Q: How can a binder grip a surface where acidic and basic side chains, all comfortable in water, sit among a few nonpolar ones? The site is on human BTB/POZ domain-containing protein 19 (BTBD19), and the binder is a nanobody.

Target: MEPLGLVVHGKAEPFSAALRSLVNNPRYSDVCFVVGQERQEVFAHRCLLACRCNFFQRLLGTEPGPGVPSPVVLSTVPTEAFLAVLEFLYTNSVKLYRHSVLEVLTAAVEYGLEELRELCLQFVVKVLDVDLVCEALQVAVTFGLGQLQERCVAFIEAHSQEALRTRGFLELSAAALLPLLRSDKLCVDEAELVRAARSWARVGAAVLERPVAEVAAPVVKELRLALLAPAELSALEEQNRQEPLIPVEQIVEAWKCHALRRGDEARGAPCRRRRGTLPREHHRFLDLSFK

Starting nanobody: EVQLVESGGGLVQAGGSLRLFCAASGFTVSSNYMAWLRQAPGKRREWVALIYSGGSTDYADSVKDRFTISRDNAKNTVSLQMNSLKPEDTAIYFCAKRGYSYRYSYGTYDHWGQGTQVTVSS

Structure prediction before any mutation:
């Protein structure tokens, strides 16, 4: 008779529940984190963190220091996201929520937790909507998450007017906004897009304590001013006088496009209408030079 | 000046309902993410519900299907309808505005009301 060895398994849920009970539990804890801008204390267990995460292995070292340990400060992660990371490290599972998943994803990238990162990405795609998409795009650009970036851009192109009105749009970096403004598939009338860019720049100006024109400088050339009706371009000049957004030279080039109708070979991509937008009377003169 | 003023709290029996209101000034509710949070004695402040600038909503598991966050853009208010209340819902409820998080980090709540007490008797 050959000897029989059997791997047997206890029930997973009671095992996970026992480990989950140690999350943020001072009992048996040997490290304290001070987390987020609220500076909330979070208790943890070095062995679980270090064996599950190389970032924590290096951060905490192999041996506690002598005497009373100093708290470890993690100021850039929200407490809810940090607790989700701990739950994943302790139990190999975590419940994800739309309101916090981008913060958990950010932590997973920063802590080198590849599996949690992939699980967060799958969840983001599953719950992606108009209210989340711009924030997801920003995270994708910040961390070079190309597939998420492509999904977000495509979603925004399909829901352009709604997406541009969101809070998340106003919070985009210039690097995240540029792919949208360059897109011919962005289904937004150009006058509305100029207004959206001004709102975007105003939020950046307030947050960064910089002039609106300085915040807008990296992106304004992507605005296709020749597509504005003459009355809209005139209104833009008045607005630009009161609150500068766009260099005067760019406005002048738009007027030149209107004045140099058919036969002006210098009129290129900046005159091209965005897909799905309604043609205007003056667009026909701009478009004919490409026949 | 940004201000948030909660009202509508009180004492209610278990199974009852209550509606909280948050009057906002100094900013536009519909352009922001607005939330309700609560703090029970001896516990940390916990998130209850969120309404996004586009109008979609999220809820904590403990209140899902019982609570409804909504806003009135004309009155610049946010409300929380609380149904099927339980003694565990006893807490101070805070209305909060999410701060702008410019390109580097996602914001935390930067303005809070003073809170309104909700007490659910068994």
């Amino acid at each position: 008779m050959e000897p029989l060895g059997l791997v047997v398994h206890g029930k997973a849920e009671p095992f996970s529940a026992a480990l989950r009970s140690l999350v943020n539990n001072p009992r048996y804890s040997d490290v304290c984190f001070v987390v987020g801008q609220e500076r909330q204390e979070v208790f943890a267990h070095r062995c679980l963190l270090a064996c599950r995460c190389n970032f924590f292995q290096r951060l905490l070292g192999t041996e506690p220091g002598p005497g009373v340990p100093s708290p470890v400060v993690l100021s850039t992660v929200p407490t809810e996201a940090f607790l989700a990371v701990l739950e994943f490290l302790y139990t190999n599972s975590v419940k994800l929520y739309r309101h916090s998943v981008l913060e958990v994803l950010t932590a997973a990238v920063e802590y080198g937790l590849e599996e949690l990162r992939e699980l967060c990405l799958q969840f983001v795609v599953k719950v992606l909507d108009v209210d989340l998409v711009c924030e997801a795009l920003q995270v994708a650009v910040t961390f070079g998450l190309g597939q998420l970036q492509e999904r977000c851009v495509a979603f925004i192109e399909a829901h352009s007017q709604e997406a541009l009105r969101t809070r998340g749009f106003l919070e985009l970096s210039a690097a995240a906004l540029l792919p949208l403004l360059r897109s011919d598939k962005l289904c937004v009338d150009e006058a509305e897009l100029v207004r959206a860019a001004r709102s975007w720049a105003r939020v950046g100006a307030a947050v960064l304590e910089r002039p609106v024109a300085e915040v807008a400088a990296p992106v304004v050339k992507e605005l296709r001013l020749a597509l504005l009706a003459p009355a809209e371009l005139s209104a833009l000049e008045e607005q630009n006088r009161q609150e500068p957004l766009i260099p005067v030279e760019q406005i002048v080039e738009a007027w030149k496009c209107h004045a140099l109708r058919r036969g002006d070979e210098a009129r290129g991509a900046p005159c091209r209408r965005r897909r799905g937008t309604l043609p205007r009377e003056h667009h026909r003169f701009l478009d004919l030079s490409f026949k | 000046e940004v201000q948030l003023v909660e009202s509508g709290g009180g004492l209610v029996q278990a199974g009852g309902s209550l509606r909280l209101f948050c009057a906002a000034s100094g900013f536009t509710v519909s352009s922001n993410y607005m939330a309700w949070l609560r703090q029970a004695p001896g516990k940390r402040r916990e998130w209850v519900a969120l309404i996004y600038s586009g109008g979609s909503t999220d809820y904590a598991d403990s209140v899902k299907d019982r609570f409804t966050i909504s806003r009135d853009n004309a009155k610049n208010t946010v409300s929380l309808q609380m149904n099927s209340l339980k003694p565990e819902d006893t807490a101070i409820y805070f209305c909060a505005k999410r701060g702008y998080s410019y390109r580097y980090s996602y914001g935390t709540y930067d303005h809070w009301g003073q809170g309104t007490q909700v007490t659910v008797s068994s």

A: It has to offer polar groups new partners for the water they lose. All structures and outcomes here come from computation, not experiment. Numbering runs sequentially along each chain, without an antibody scheme. Each step is compared with the reference, the best design so far.

Q: What comes of Leu50→Phe and Gly54→Glu in CDR2, with Gly107→Arg in CDR3?

A: Leu50 grazes target His99, the Gly54 backbone hydrogen-bonds to target Asp131, and Gly107 has no lasting partner. The variant ties with the reference in silico and is set aside. Phe50 rests against His99, and Arg107 forms salt bridges with target Glu103 and Glu135. Glu54, however, brings negative charge close to Asp131, which may cancel those gains.

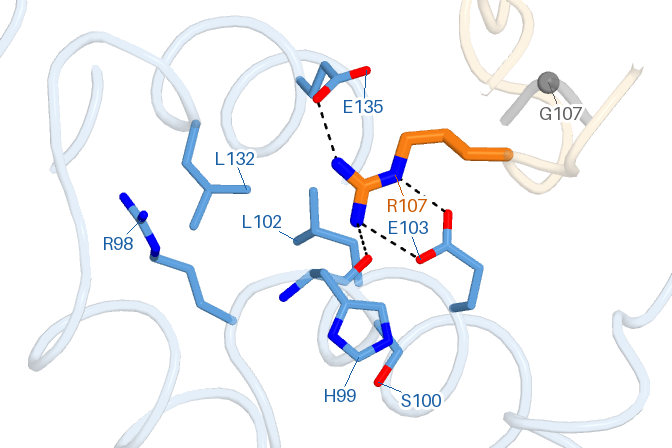
Gly107→Arg near target His99, Glu103 and Glu135, with the old residue gray, the new one orange and target residues blue. Here and below, any dashes link polar atoms that lie close in one sampled model; the text follows the consensus of the predictions, so the two can differ.

Q: And Leu50→Phe and Gly107→Arg, keeping Gly54?

A: The same two loosely engaged residues are replaced, and this design outperforms the start by a wide margin in silico, becoming the reference. Phe50 again meets target His99. Arg107 bridges target Glu103 and Glu135, lies against Leu102 and hydrogen-bonds to the His99 backbone. A cation between two carboxylates is a plausible gain, though its share cannot be separated from that of Phe50. The only difference from the previous step is Glu54, which marks that substitution as costly.

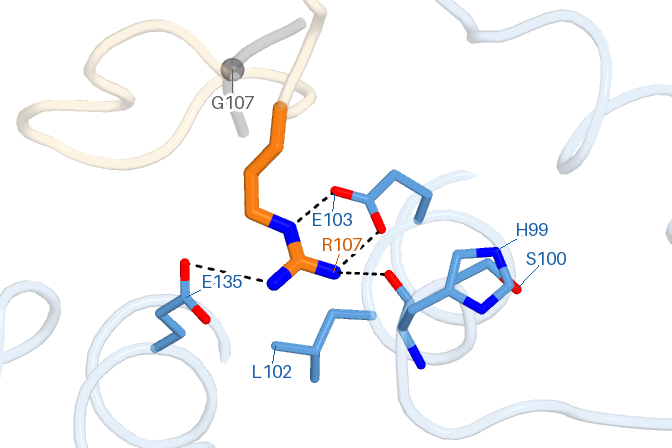
Gly107→Arg with target His99, Leu102, Glu103 and Glu135.

Q: What about Tyr102→Trp and Tyr104→Ser in CDR3?

A: Tyr102 lies against target Glu171, Gly204, Val207 and Leu208. Tyr104 contacts target Leu102, Thr106, Gln138 and Val139, and hydrogen-bonds to Glu103. The pair underperforms in silico and is dropped. Trp102 reaches target Trp200 and Val215 and bonds to the backbones of Leu170 and Leu172, but Ser104 holds nothing steadily. Losing a well-seated ring at 104 probably outweighs whatever the indole adds.

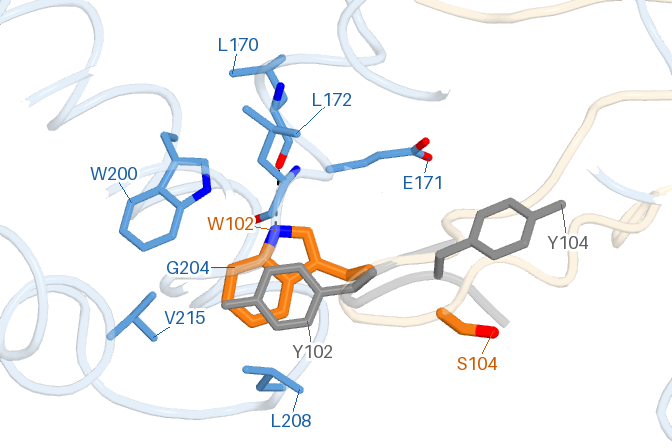
Tyr102→Trp and Tyr104→Ser, with target Leu170, Glu171, Leu172 and Trp200.

Q: Suppose Tyr102→Trp comes with Gly54→Glu instead?

A: Tyr102 starts on the target patch around Val207, and Gly54 has its backbone bond to target Asp131. In silico, this variant underperforms badly, so the reference stays. Trp102 covers much the same patch, while Glu54 presses against Asp131. Repulsion between the two acids is the likely problem, as in the first step, despite a new bond from Glu54 to the backbone of target Arg167.

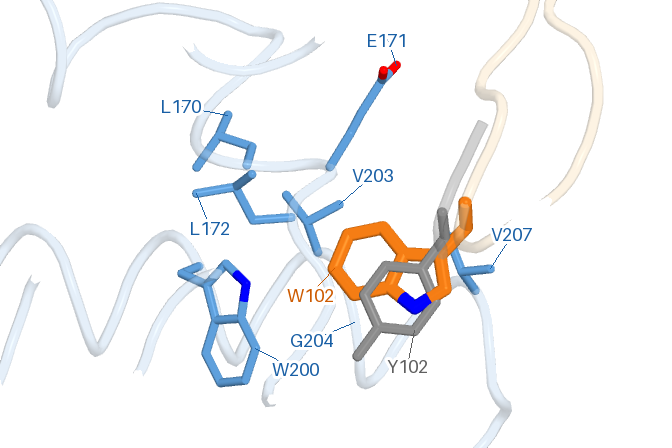
Tyr102→Trp among target Glu171, Trp200, Val203 and Val207.

Q: What does Ser31→Asp do in CDR1?

A: Ser31 only brushes target Arg167. The computed result is essentially unchanged, and the substitution is not kept. Asp31 also just skims Arg167, apparently too peripheral to form a salt bridge.

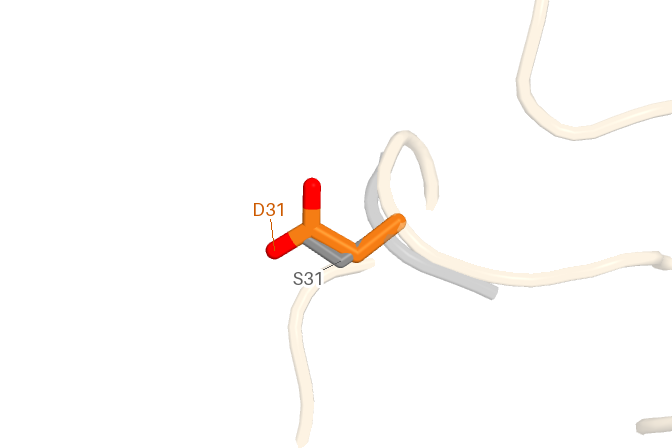
Ser31→Asp, with no target residue near enough to draw.

Q: How about Ser31→Trp, Phe50→Tyr and Tyr102→Leu together?

A: Ser31 is at the fringe, Phe50 on target His99, and Tyr102 on the Val207 patch. The trio comes out level in silico and is left behind. Trp31 finds target Arg165 and Thr166, Tyr50 keeps His99, and Leu102 touches target Glu171, Val207 and Leu208. Positions 50 and 102 may accept other side chains that preserve packing, though opposing effects could be hidden.

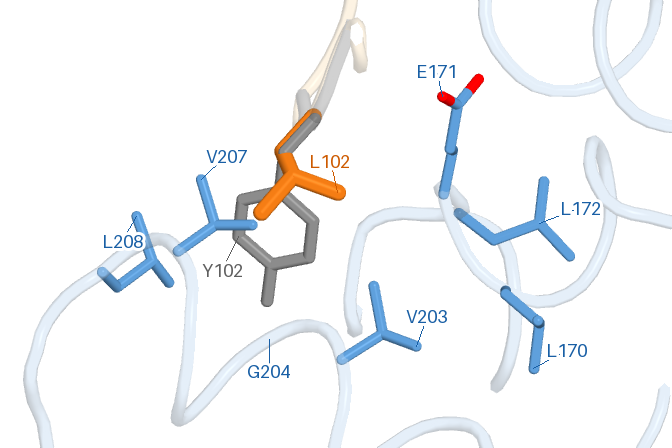
Tyr102→Leu beside target Glu171, Val207 and Leu208.

Q: And framework Ala60→Val with Tyr102→Trp?

A: Ala60 has no persistent contact, and Tyr102 sits on its usual patch. This pair slightly outperforms the reference in silico and replaces it. Val60 lightly touches target Tyr97. Trp102 lies against target Glu171, Gly204 and Val207 and hydrogen-bonds to the Glu171 backbone. An indole offers both a broad face and a hydrogen-bond donor, which may suit this spot, but neither substitution is tested alone. Meanwhile, binder Tyr104 loses its hold on target Glu103 and Thr106.

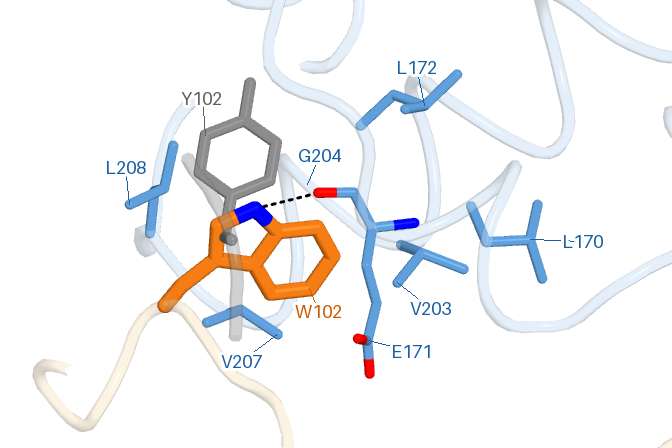
Tyr102→Trp beside target Glu171, Gly204 and Val207.

Q: What happens with Ser105→Gly in CDR3?

A: Ser105 rests on target Thr76. The prediction hardly moves, and serine stays. Gly105 has no stable contact, suggesting that the serine's touch is worth little.

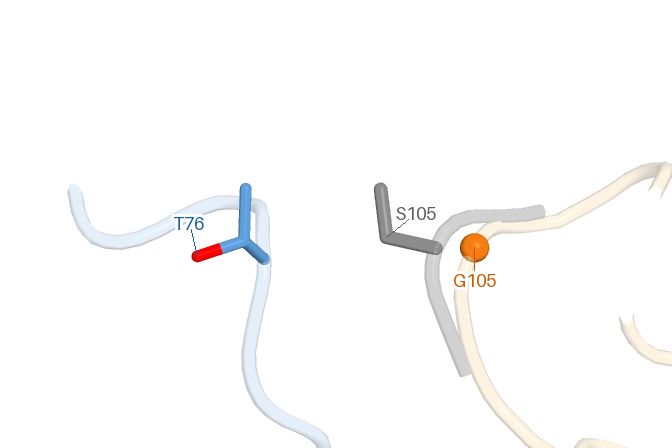
Ser105→Gly near target Thr76.

Q: What of Gly54→His and Gly55→Arg in CDR2?

A: Gly54 bonds through its backbone to target Asp131, which Gly55 only grazes. The variant matches the reference in silico and is not adopted. Both new residues make backbone bonds to Asp131. His54 contacts target Val130 and Glu162, and Arg55 forms a salt bridge with Glu162. Binder Tyr52 and Ser56 lose contacts with target Arg98, perhaps offsetting this. Since histidine fits here, the trouble with Glu54 looks more like charge than size.

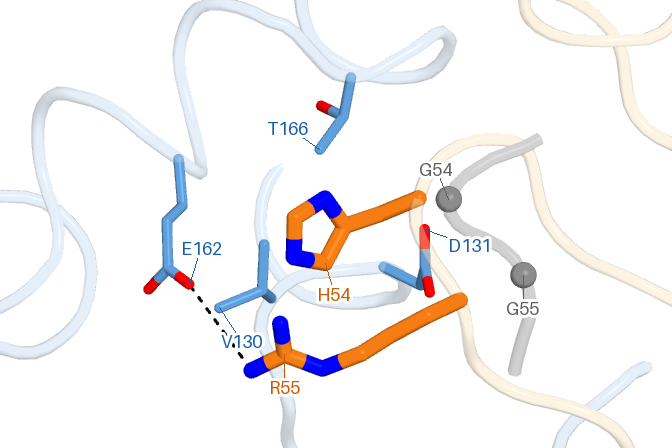
Gly54→His and Gly55→Arg with target Val130, Asp131 and Glu162.

Q: How does Ser31→Asp fare on the current reference?

A: Ser31 still makes only glancing contact with target Arg167. Again the designs are about even in silico, and the reference holds. Asp31 gains no firmer purchase, so an opposite charge nearby seems insufficient.

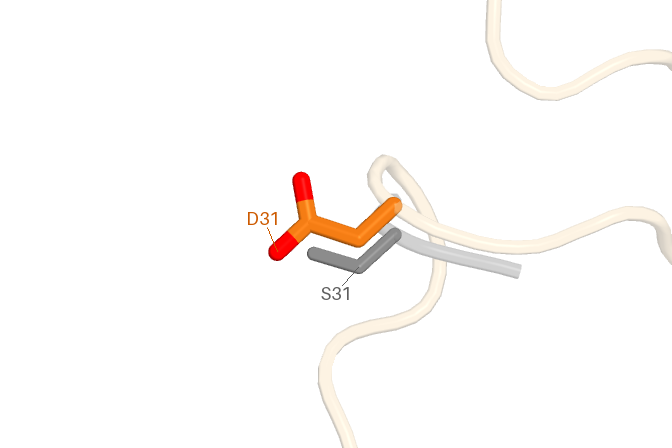
Ser31→Asp, with no target residue within drawing range.

Q: And Ser31→Asp joined by Ser101→Asp and Tyr104→Thr in CDR3?

A: Ser31 skims target Arg167, Ser101 hydrogen-bonds to target Glu171, and Tyr104 by now only brushes target Gln37. By a small margin the combination outperforms in silico, and all three enter the reference. Asp31 stays peripheral, Asp101 grazes Gln37, and Thr104 settles against target Thr76. Replacing Tyr104 may be cheaper now that its ring is disengaged. Several hydrogen bonds to Arg167 disappear, however, and the contacts do not clearly explain the gain.

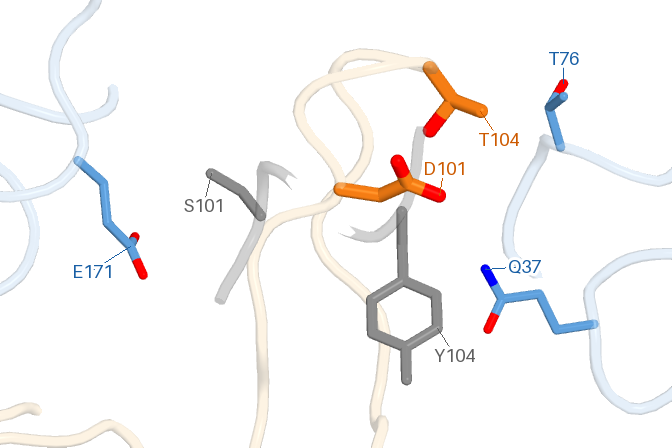
Ser101→Asp and Tyr104→Thr with target Gln37, Thr76 and Glu171.

Q: What follows from Arg103→Pro, Ser105→Gly and Thr108→Val, all in CDR3?

A: Arg103 has no regular partner, Ser105 now grazes target Thr142, and Thr108 leans on target Pro78. No real difference emerges in silico, so none is retained. Pro103 and Gly105 make no steady contact, and Val108 only skims target Gln37 and Pro78. These side chains seem to contribute little.

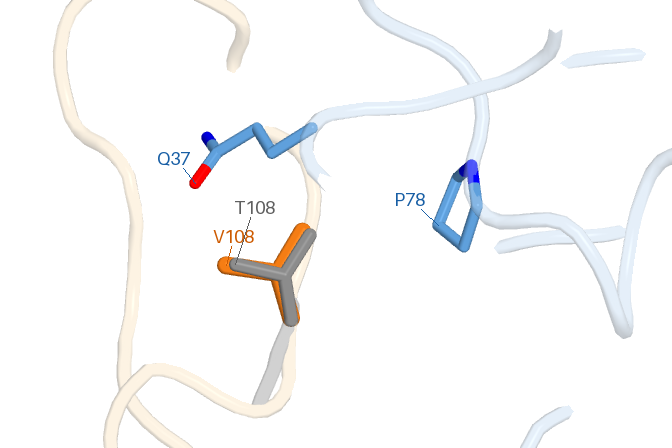
Thr108→Val near target Gln37 and Pro78.

Q: And Arg103→Pro and Ser105→Gly with Thr104→Ser?

A: Of the three old residues, only Thr104 sits firmly on the target, at Thr76. This step is also a draw in silico, leaving the reference in place. Ser104 keeps that contact, so threonine's methyl group appears dispensable, while Pro103 and Gly105 remain unengaged.

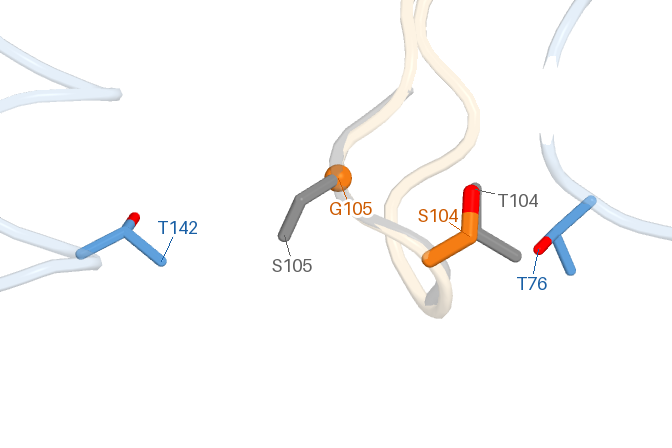
Thr104→Ser and Ser105→Gly with target Thr76 and Thr142.

Q: What does Ser56→Gln do in CDR2?

A: Ser56 hydrogen-bonds to target Arg98 and Asp131. Glutamine performs on a par with it in silico and is not carried forward. Gln56 keeps the Arg98 bond and the backbone bond to Asp131, while its side chain trades Asp131 for target Asp129. Neighboring binder residues lose contacts with target Arg98 and His99, so this looks like an even exchange.

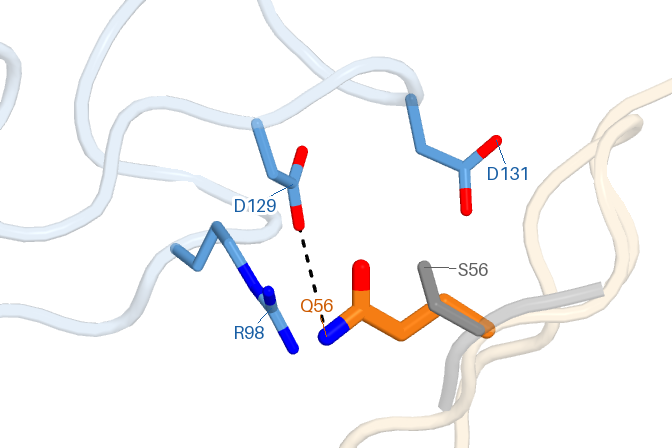
Ser56→Gln with target Arg98, Asp129 and Asp131.

Q: Which design is best overall?

A: The one carrying Ser31→Asp, Leu50→Phe, Ala60→Val, Ser101→Asp, Tyr102→Trp, Tyr104→Thr and Gly107→Arg. It far outperforms the start in silico, and its interface is predicted with confidence.

Final nanobody: EVQLVESGGGLVQAGGSLRLFCAASGFTVSDNYMAWLRQAPGKRREWVAFIYSGGSTDYVDSVKDRFTISRDNAKNTVSLQMNSLKPEDTAIYFCAKRGYDWRTSYRTYDHWGQGTQVTVSS

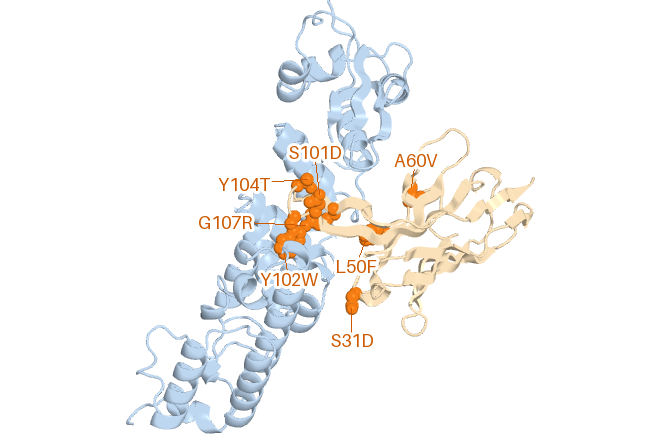
The final complex, with the target pale blue, the binder pale orange and side chains that differ from the start as orange spheres.

Q: So what does this target want from a binder?

A: Above all, the predictions favor arginine at binder position 107, between target Glu103 and Glu135, together with an aromatic ring at 50 against target His99. Position 102 suits a sizable hydrophobic side chain near target Val207, with a slight edge for tryptophan when paired with Val60.

The modelled interface also rests on binder Tyr52, Ser56 and Asp58 around target Arg98, His99 and Asp131, and on binder Tyr106 spanning target Thr76 and Glu110, although of these only Ser56 is varied. Binder positions 31, 103 and 105 look permissive. The predictions argue against glutamate at 54, beside target Asp131, and more tentatively against shrinking Tyr104 while its ring is well packed.